Biochemist: The target is the ribosome maturation factor RimM from an unclassified Sutterella: MSDNKILTVGRTNGAYGVRGWVRVVPFEEPEILAATKRWFLTDIRGNTKTLEVEELKVHGQMLIARITGVLNKEDADALRGRIGVLREDFPEAGEGEVWAADVIGLPVVNQQGVELGRVTEIGTNTVQDIFKVEGGPKVNGKDAVYLIPDVEQYVLEVDLDEGVVRVDWDPSWI
The starting nanobody, numbered sequentially, is: QVQLVETGGGLVQPGGSLRLSCTASGFILSMFRVTWYRQAPGKQRELVAVIRSRFNTKNYTDSVRGRFTISRDNTKNMVYLQMNSLKPEDTAVYYCNVKFIDSWGQGTQVTVSS

Modelled complex:
Amino acid sequence: MSDNKILTVGRTNGAYGVRGWVRVVPFEEPEILAATKRWFLTDIRGNTKTLEVEELKVHGQMLIARITGVLNKEDADALRGRIGVLREDFPEAGEGEVWAADVIGLPVVNQQGVELGRVTEIGTNTVQDIFKVEGGPKVNGKDAVYLIPDVEQYVLEVDLDEGVVRVDWDPSWI
Amino acid sequence: QVQLVETGGGLVQPGGSLRLSCTASGFILSMFRVTWYRQAPGKQRELVAVIRSRFNTKNYTDSVRGRFTISRDNTKNMVYLQMNSLKPEDTAVYYCNVKFIDSWGQGTQVTVSS
């Protein structure tokens, strides 16, 4: 994985108030957004610009950001898009931890060497996180989607050096 | 106003168990990395355990590894610290924290004594 990659970690959600605060929805843990003052905003057309962040804080059930040059409601509402952060700007993960952004997109291989697809999403139920794995070989003529619980029994290794997730999972366990 | 409240502490004998709870008000806890810290009298606050929101990734300071378990219940907006095989050196005030919270609450006292 290249450390210079821009990773999407949230989005804007319109103005908060009339003095230029921008509502922000994190897709990842907010610590990533807080670790740097440099965000990349990408609009629906794919155009990207750099934002300089002055302040980020929790407000109720949302985050709000003060961004250089954003002075009023109209300025804040005009900032529409997805928020990206350079991988090199991520804070250090703890020992034995990985960022979800580093796992999404990785190929998933079982113990028999069968490639099941790639991690497209990391969801959760009330008990555990679930890796959604798709885009691999069809099973019985249909696209396969695997929902693999992120527990030691099934997710054996996340190898960021090789860029692969190793699992104990059978393609027939759809 | 955002706040984290710790409960579940108490007096317990060596070898005993307690479960601490971290309850959030004013924000949704499930989106955040949650850290348990502890502070014994005359010592600096130290990290005990951390749980992340997007993985079943948990980390522990060496002195509690294998004895303490951090967990979350997103339906209740809570994080827990299950403490087993308690030792006198675990005696401390325990705090939960999220990076954006500027202040520390009162914590919950855990005392391990005969």

Structural biologist: None of these binders has been made or tested, so every structure and binding effect is a prediction.

Biochemist: Does G26->L/T57->W lose or gain affinity?

Structural biologist: Neither, in the prediction. Binder position 26 in CDR1 still only grazes target G60. In CDR2, W57 keeps threonine's contact with target E97 and adds G96, but the extra bulk brings no evident benefit. The starting design remains the parent.

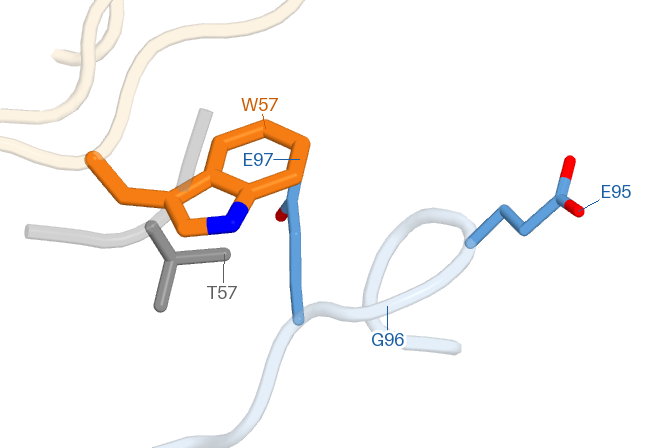
T57->W near target E95, G96 and E97, with the old side chain gray, the new one orange and target residues blue. Here and below, any dashes link polar atoms that lie close in one sampled model; the description keeps to bonds found in a majority of the models.

Biochemist: What does R54->K/K99->R do to affinity?

Structural biologist: Predicted affinity holds steady, so the parent stays. Binder position 54 trades a hydrogen bond to the backbone of target F27 for a salt bridge with D129, while position 99 in CDR3 remains peripheral. Both mutations keep a positive charge, which plausibly suits this acidic surface.

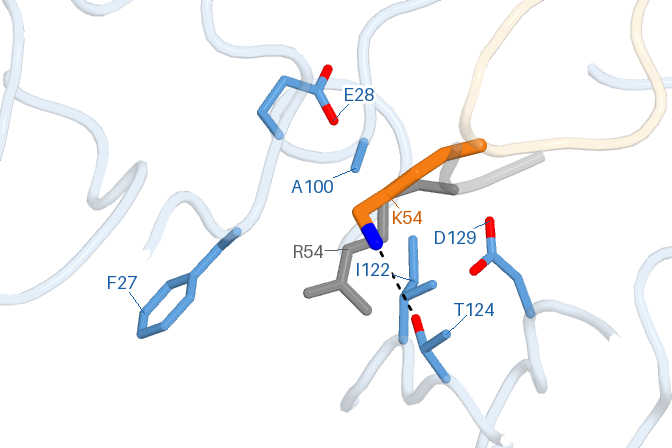
R54->K near target F27, E28 and D129.

Biochemist: Does R54->D/F55->G reduce affinity?

Structural biologist: Yes, it is predicted to, and the pose shifts. Binder F55 lies against a hydrophobic patch of target V98, W99, A100, V103, I122 and F131, and glycine makes no lasting contact. D54 also puts a negative charge near target D129. Either change could hurt.

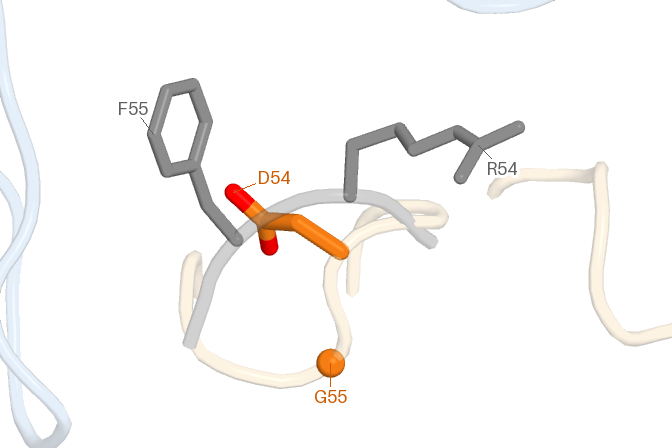
R54->D/F55->G, with the old binder overlaid on the new pose and no target residue close enough to draw.

Biochemist: If we make R52->F/K99->Y, do we lose affinity?

Structural biologist: Yes, predicted affinity falls sharply, and the mutant cannot be placed reliably. The parent's R52 forms salt bridges with target E29 and E97 and hydrogen-bonds to the V98 backbone. A phenyl ring can do neither, making it a likelier culprit than the change at peripheral K99.

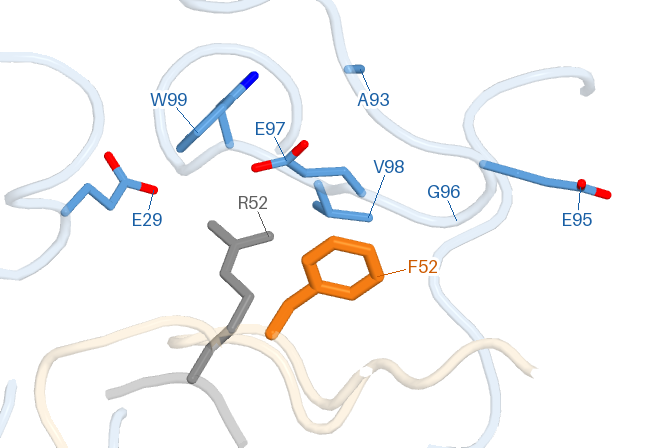
R52->F near target E29, E97 and V98.

Biochemist: Is R52->S/F55->Y a gain or a loss?

Structural biologist: A predicted loss, again without a trustworthy pose. Serine is short and uncharged, so it cannot replace the salt bridges of binder R52, and tyrosine brings a hydroxyl to the hydrophobic patch. Their effects cannot be separated.

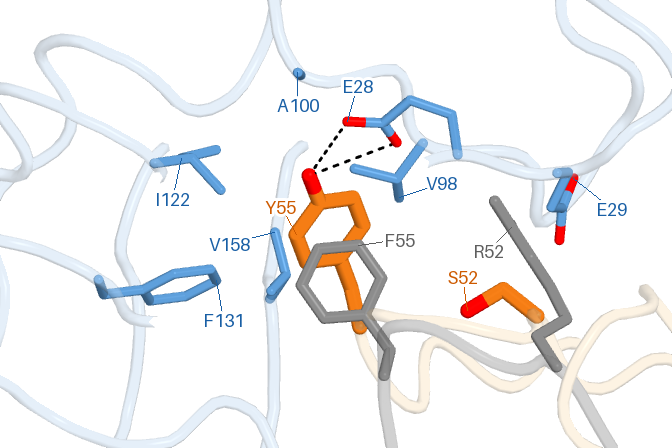
R52->S/F55->Y near target E29, V98, I122 and F131.

Biochemist: How does F27->Y/F100->L affect affinity?

Structural biologist: It raises predicted affinity, and this mutant becomes the parent. Binder Y27 rests against target V58, G60 and Q61, where phenylalanine made only glancing contact. In CDR3, F100 touched target P30, A34, L56, V58 and L63, whereas L100 keeps just A34. The smaller side chain may let the loops settle better, but neither mutation can take sole credit.

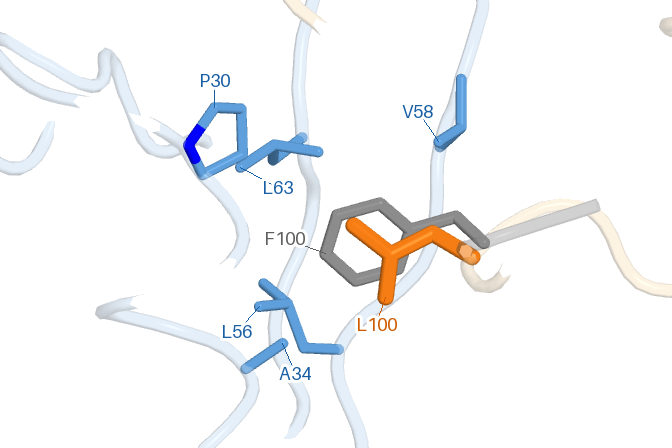
F100->L near target P30, A34, L56, V58 and L63.

Biochemist: Does S53->K/R54->N weaken binding?

Structural biologist: Yes, greatly, in the prediction. In this parent, binder R54 forms salt bridges with target E28 and D129 and hydrogen-bonds to the I122 backbone. Asparagine hydrogen-bonds to E28 but has no charge. K53 makes closer contact with target E29 than serine did, apparently without compensating.

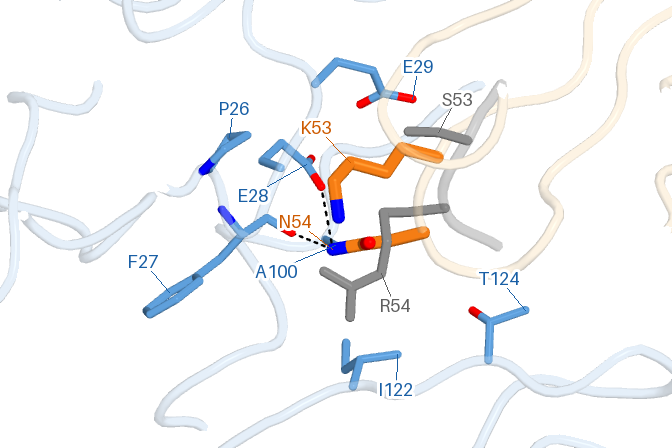
S53->K/R54->N near target E28, E29 and I122.

Biochemist: Do we lose affinity with Y27->F/F55->G?

Structural biologist: Yes, computed affinity falls. Binder G55 keeps the backbone hydrogen bond to target D129 but gives up the ring's packing on V98, A100, I122 and F131, probably a costly loss. Binder F27 also retains only target V58 among the tyrosine's partners.

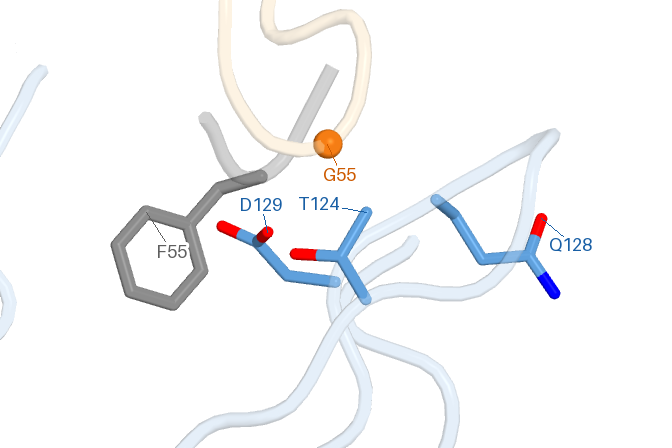
F55->G near target T124, Q128 and D129, with the old binder overlaid on the new pose.

Biochemist: Does G26->L/R54->K gain or lose against the parent?

Structural biologist: It is predicted to lose heavily. Binder L26 now reaches target V58, while Y27 loses that contact, and K54 lacks the arginine's salt bridges to target E28 and D129. Both mutations appeared in neutral mutants earlier, so the cost seems to depend on the parent or the pairing.

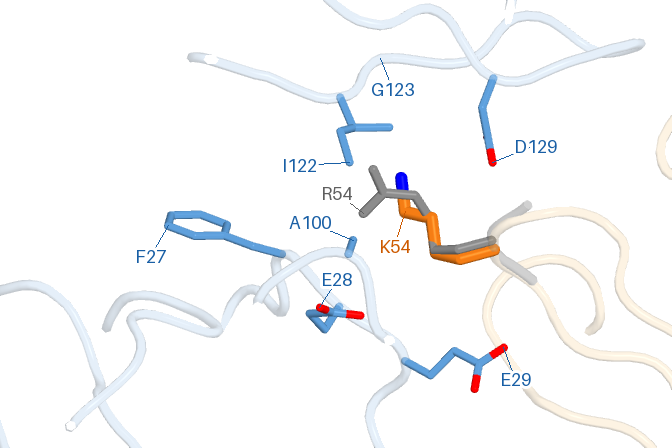
R54->K near target E28, I122 and D129.

Biochemist: What does Y27->F/I28->M do?

Structural biologist: It lowers predicted affinity. Binder M28 gains a contact with target Q61 that isoleucine lacked, but F27 lets go of G60 and Q61. Farther away, binder R54 loses its salt bridge to target E28. Other contacts form, so the cause is unclear.

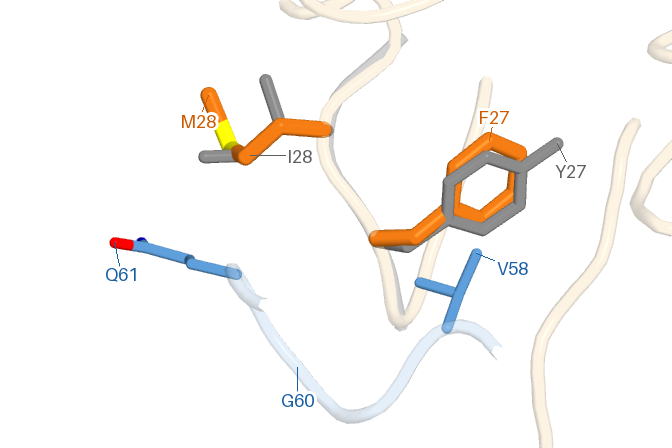
Y27->F/I28->M near target V58, G60 and Q61, with the old binder overlaid on the new pose.

Biochemist: Does Y27->F/I101->V reduce affinity?

Structural biologist: No, it raises predicted affinity, giving us a new parent. Binder F27 holds target V58 and G60, and binder G26 gains a backbone-to-backbone hydrogen bond with G60. V101 merely brushes target V58, where isoleucine had no steady contact. Since Y27->F also appeared in two weaker mutants, the smaller valine may be helping CDR1 settle, though it is never changed alone.

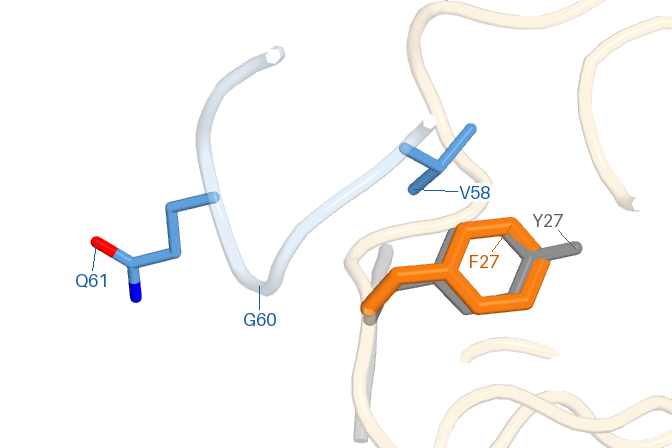
Y27->F near target V58, G60 and Q61.

Biochemist: If we make F55->Y/L100->W, does affinity drop?

Structural biologist: Yes, steeply, in the prediction. Binder Y55 keeps phenylalanine's contacts, and W100 extends beyond leucine's target partners, A34 and L56, to P30, K57, V58 and L63. However, binder G26 and F27 lose their hold on target G60 and V58. The bulky indole may displace CDR1, though a cost from the tyrosine hydroxyl is also possible.

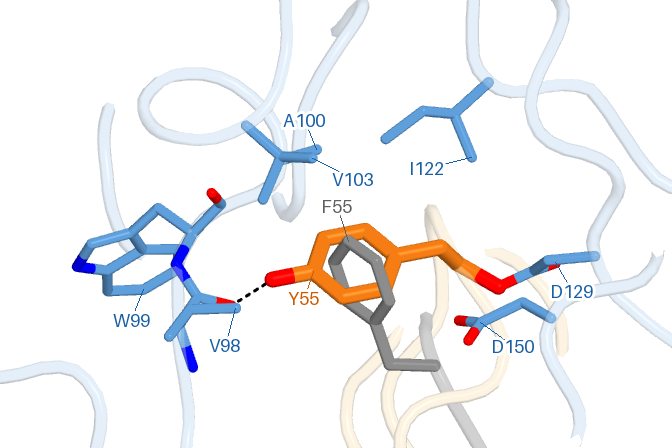
F55->Y near target V98, A100, I122 and D129.

Biochemist: Which way does I28->G/L100->D move affinity?

Structural biologist: Far down, by prediction, with no dependable pose. Glycine removes the binder side chain resting on target Q61. Aspartate puts a charge where leucine met target A34 and L56, a nonpolar spot that probably repays little of the cost of shedding water.

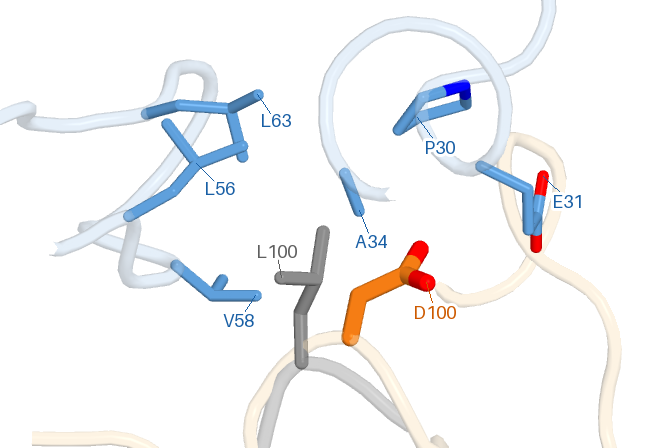
L100->D near target A34, L56 and V58, with the mutant overlaid on the parent's pose.

Biochemist: What is the effect of F32->N/N59->D?

Structural biologist: Predicted affinity drops sharply, and the placement is again uncertain. Binder F32 in CDR1 covers target P30, V58 and L63, a nonpolar surface ill suited to asparagine. D59 in CDR2 adds negative charge where N59 skimmed target E95 and E97, so repulsion may contribute.

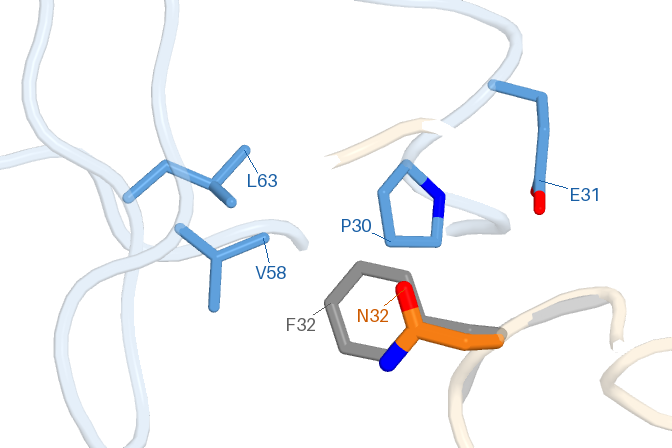
F32->N near target P30, V58 and L63, with the mutant overlaid on the parent's pose.

Biochemist: Does F32->L/D102->I reduce affinity?

Structural biologist: Yes, the predicted reduction is large. Binder L32 keeps target P30 but loses V58 and L63, and binder L100 slips off target L56. I102 removes a negative charge near target E55 yet makes no stable contact. I infer that hydrophobicity alone is insufficient at position 32, and the ring's reach matters.

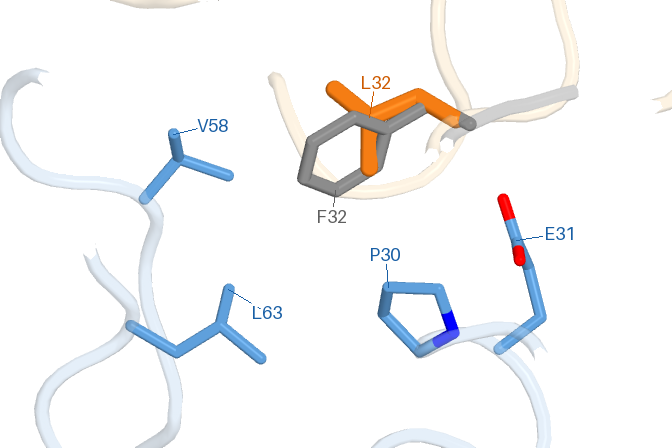
F32->L near target P30, V58 and L63.

Biochemist: Would S53->A/F55->G cost us affinity?

Structural biologist: Yes, a great deal, as modelled. Binder A53 sits closer to target E29 and gains a backbone hydrogen bond there, but G55 again vacates the patch around target I122 and F131. Every mutant with G55 is predicted to be weaker, which points to the missing ring.

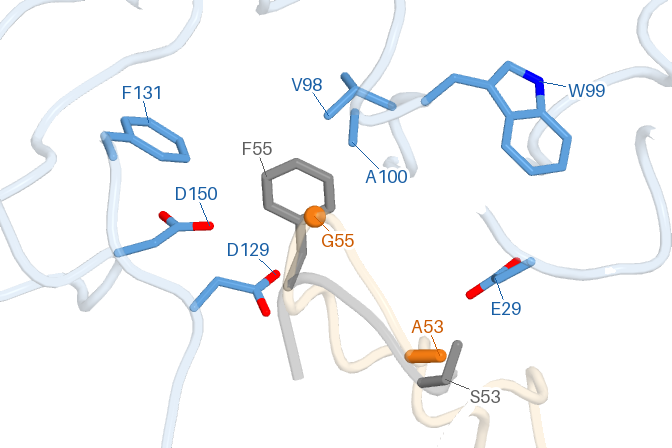
S53->A/F55->G near target E29, V98, D129 and F131.

Biochemist: Does R33->L/S53->N lose or gain affinity?

Structural biologist: It suffers a large predicted loss. Binder L33 keeps the backbone hydrogen bond to target E31 but cannot form arginine's salt bridge with E97. N53 adds a hydrogen bond to the target E28 backbone, while binder F27 and M31 lose target G60 and P30, respectively. The missing charge is a plausible cause, though not an isolated one.

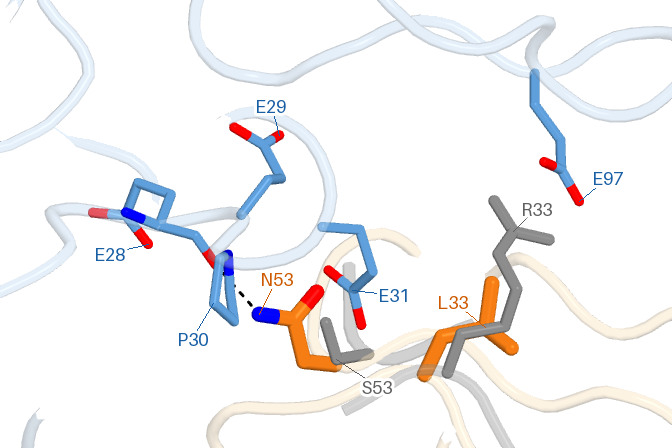
R33->L/S53->N near target E28, E31 and E97.

Biochemist: Which design comes out best overall?

Structural biologist: The last parent, which carries F100->L/I101->V, with position 27 back to phenylalanine. It is predicted to bind far better than the starting design, with moderate confidence in the interface. Its sequence is: QVQLVETGGGLVQPGGSLRLSCTASGFILSMFRVTWYRQAPGKQRELVAVIRSRFNTKNYTDSVRGRFTISRDNTKNMVYLQMNSLKPEDTAVYYCNVKLVDSWGQGTQVTVSS

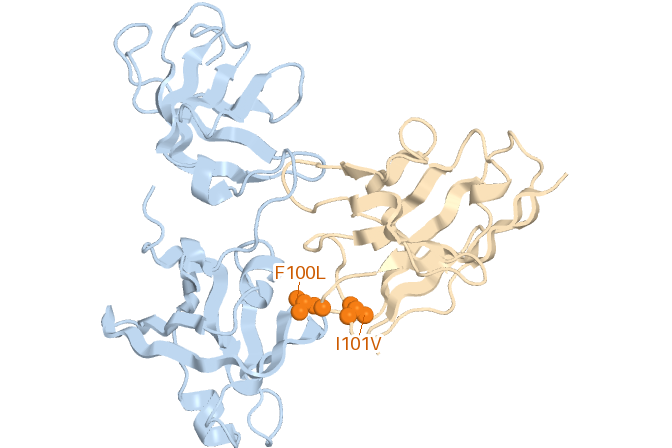
The whole final complex, with the target pale blue, the binder pale orange and the side chains changed by F100->L/I101->V as orange spheres.

Biochemist: So what does this target want from a binder?

Structural biologist: The predictions favor two aromatic anchors: binder F55 on target V98, A100, I122 and F131, and binder F32 on target P30, V58 and L63. Around them, they favor arginines facing acidic residues, with binder R33 at target E97, R52 at E29 and E97, and R54 at E28 and D129. They also favor an aromatic residue at binder position 27 beside target V58 and G60, and modest aliphatic side chains in CDR3, with L100 against target A34 and L56 and valine at 101.

Because the mutations come in pairs, individual roles remain inferences. Still, the predictions argue against shrinking either anchor, removing those positive charges, or putting aspartate near the target's acidic or nonpolar patches. They also discourage extra bulk at binder position 100, where touching more of the target does not mean better predicted binding.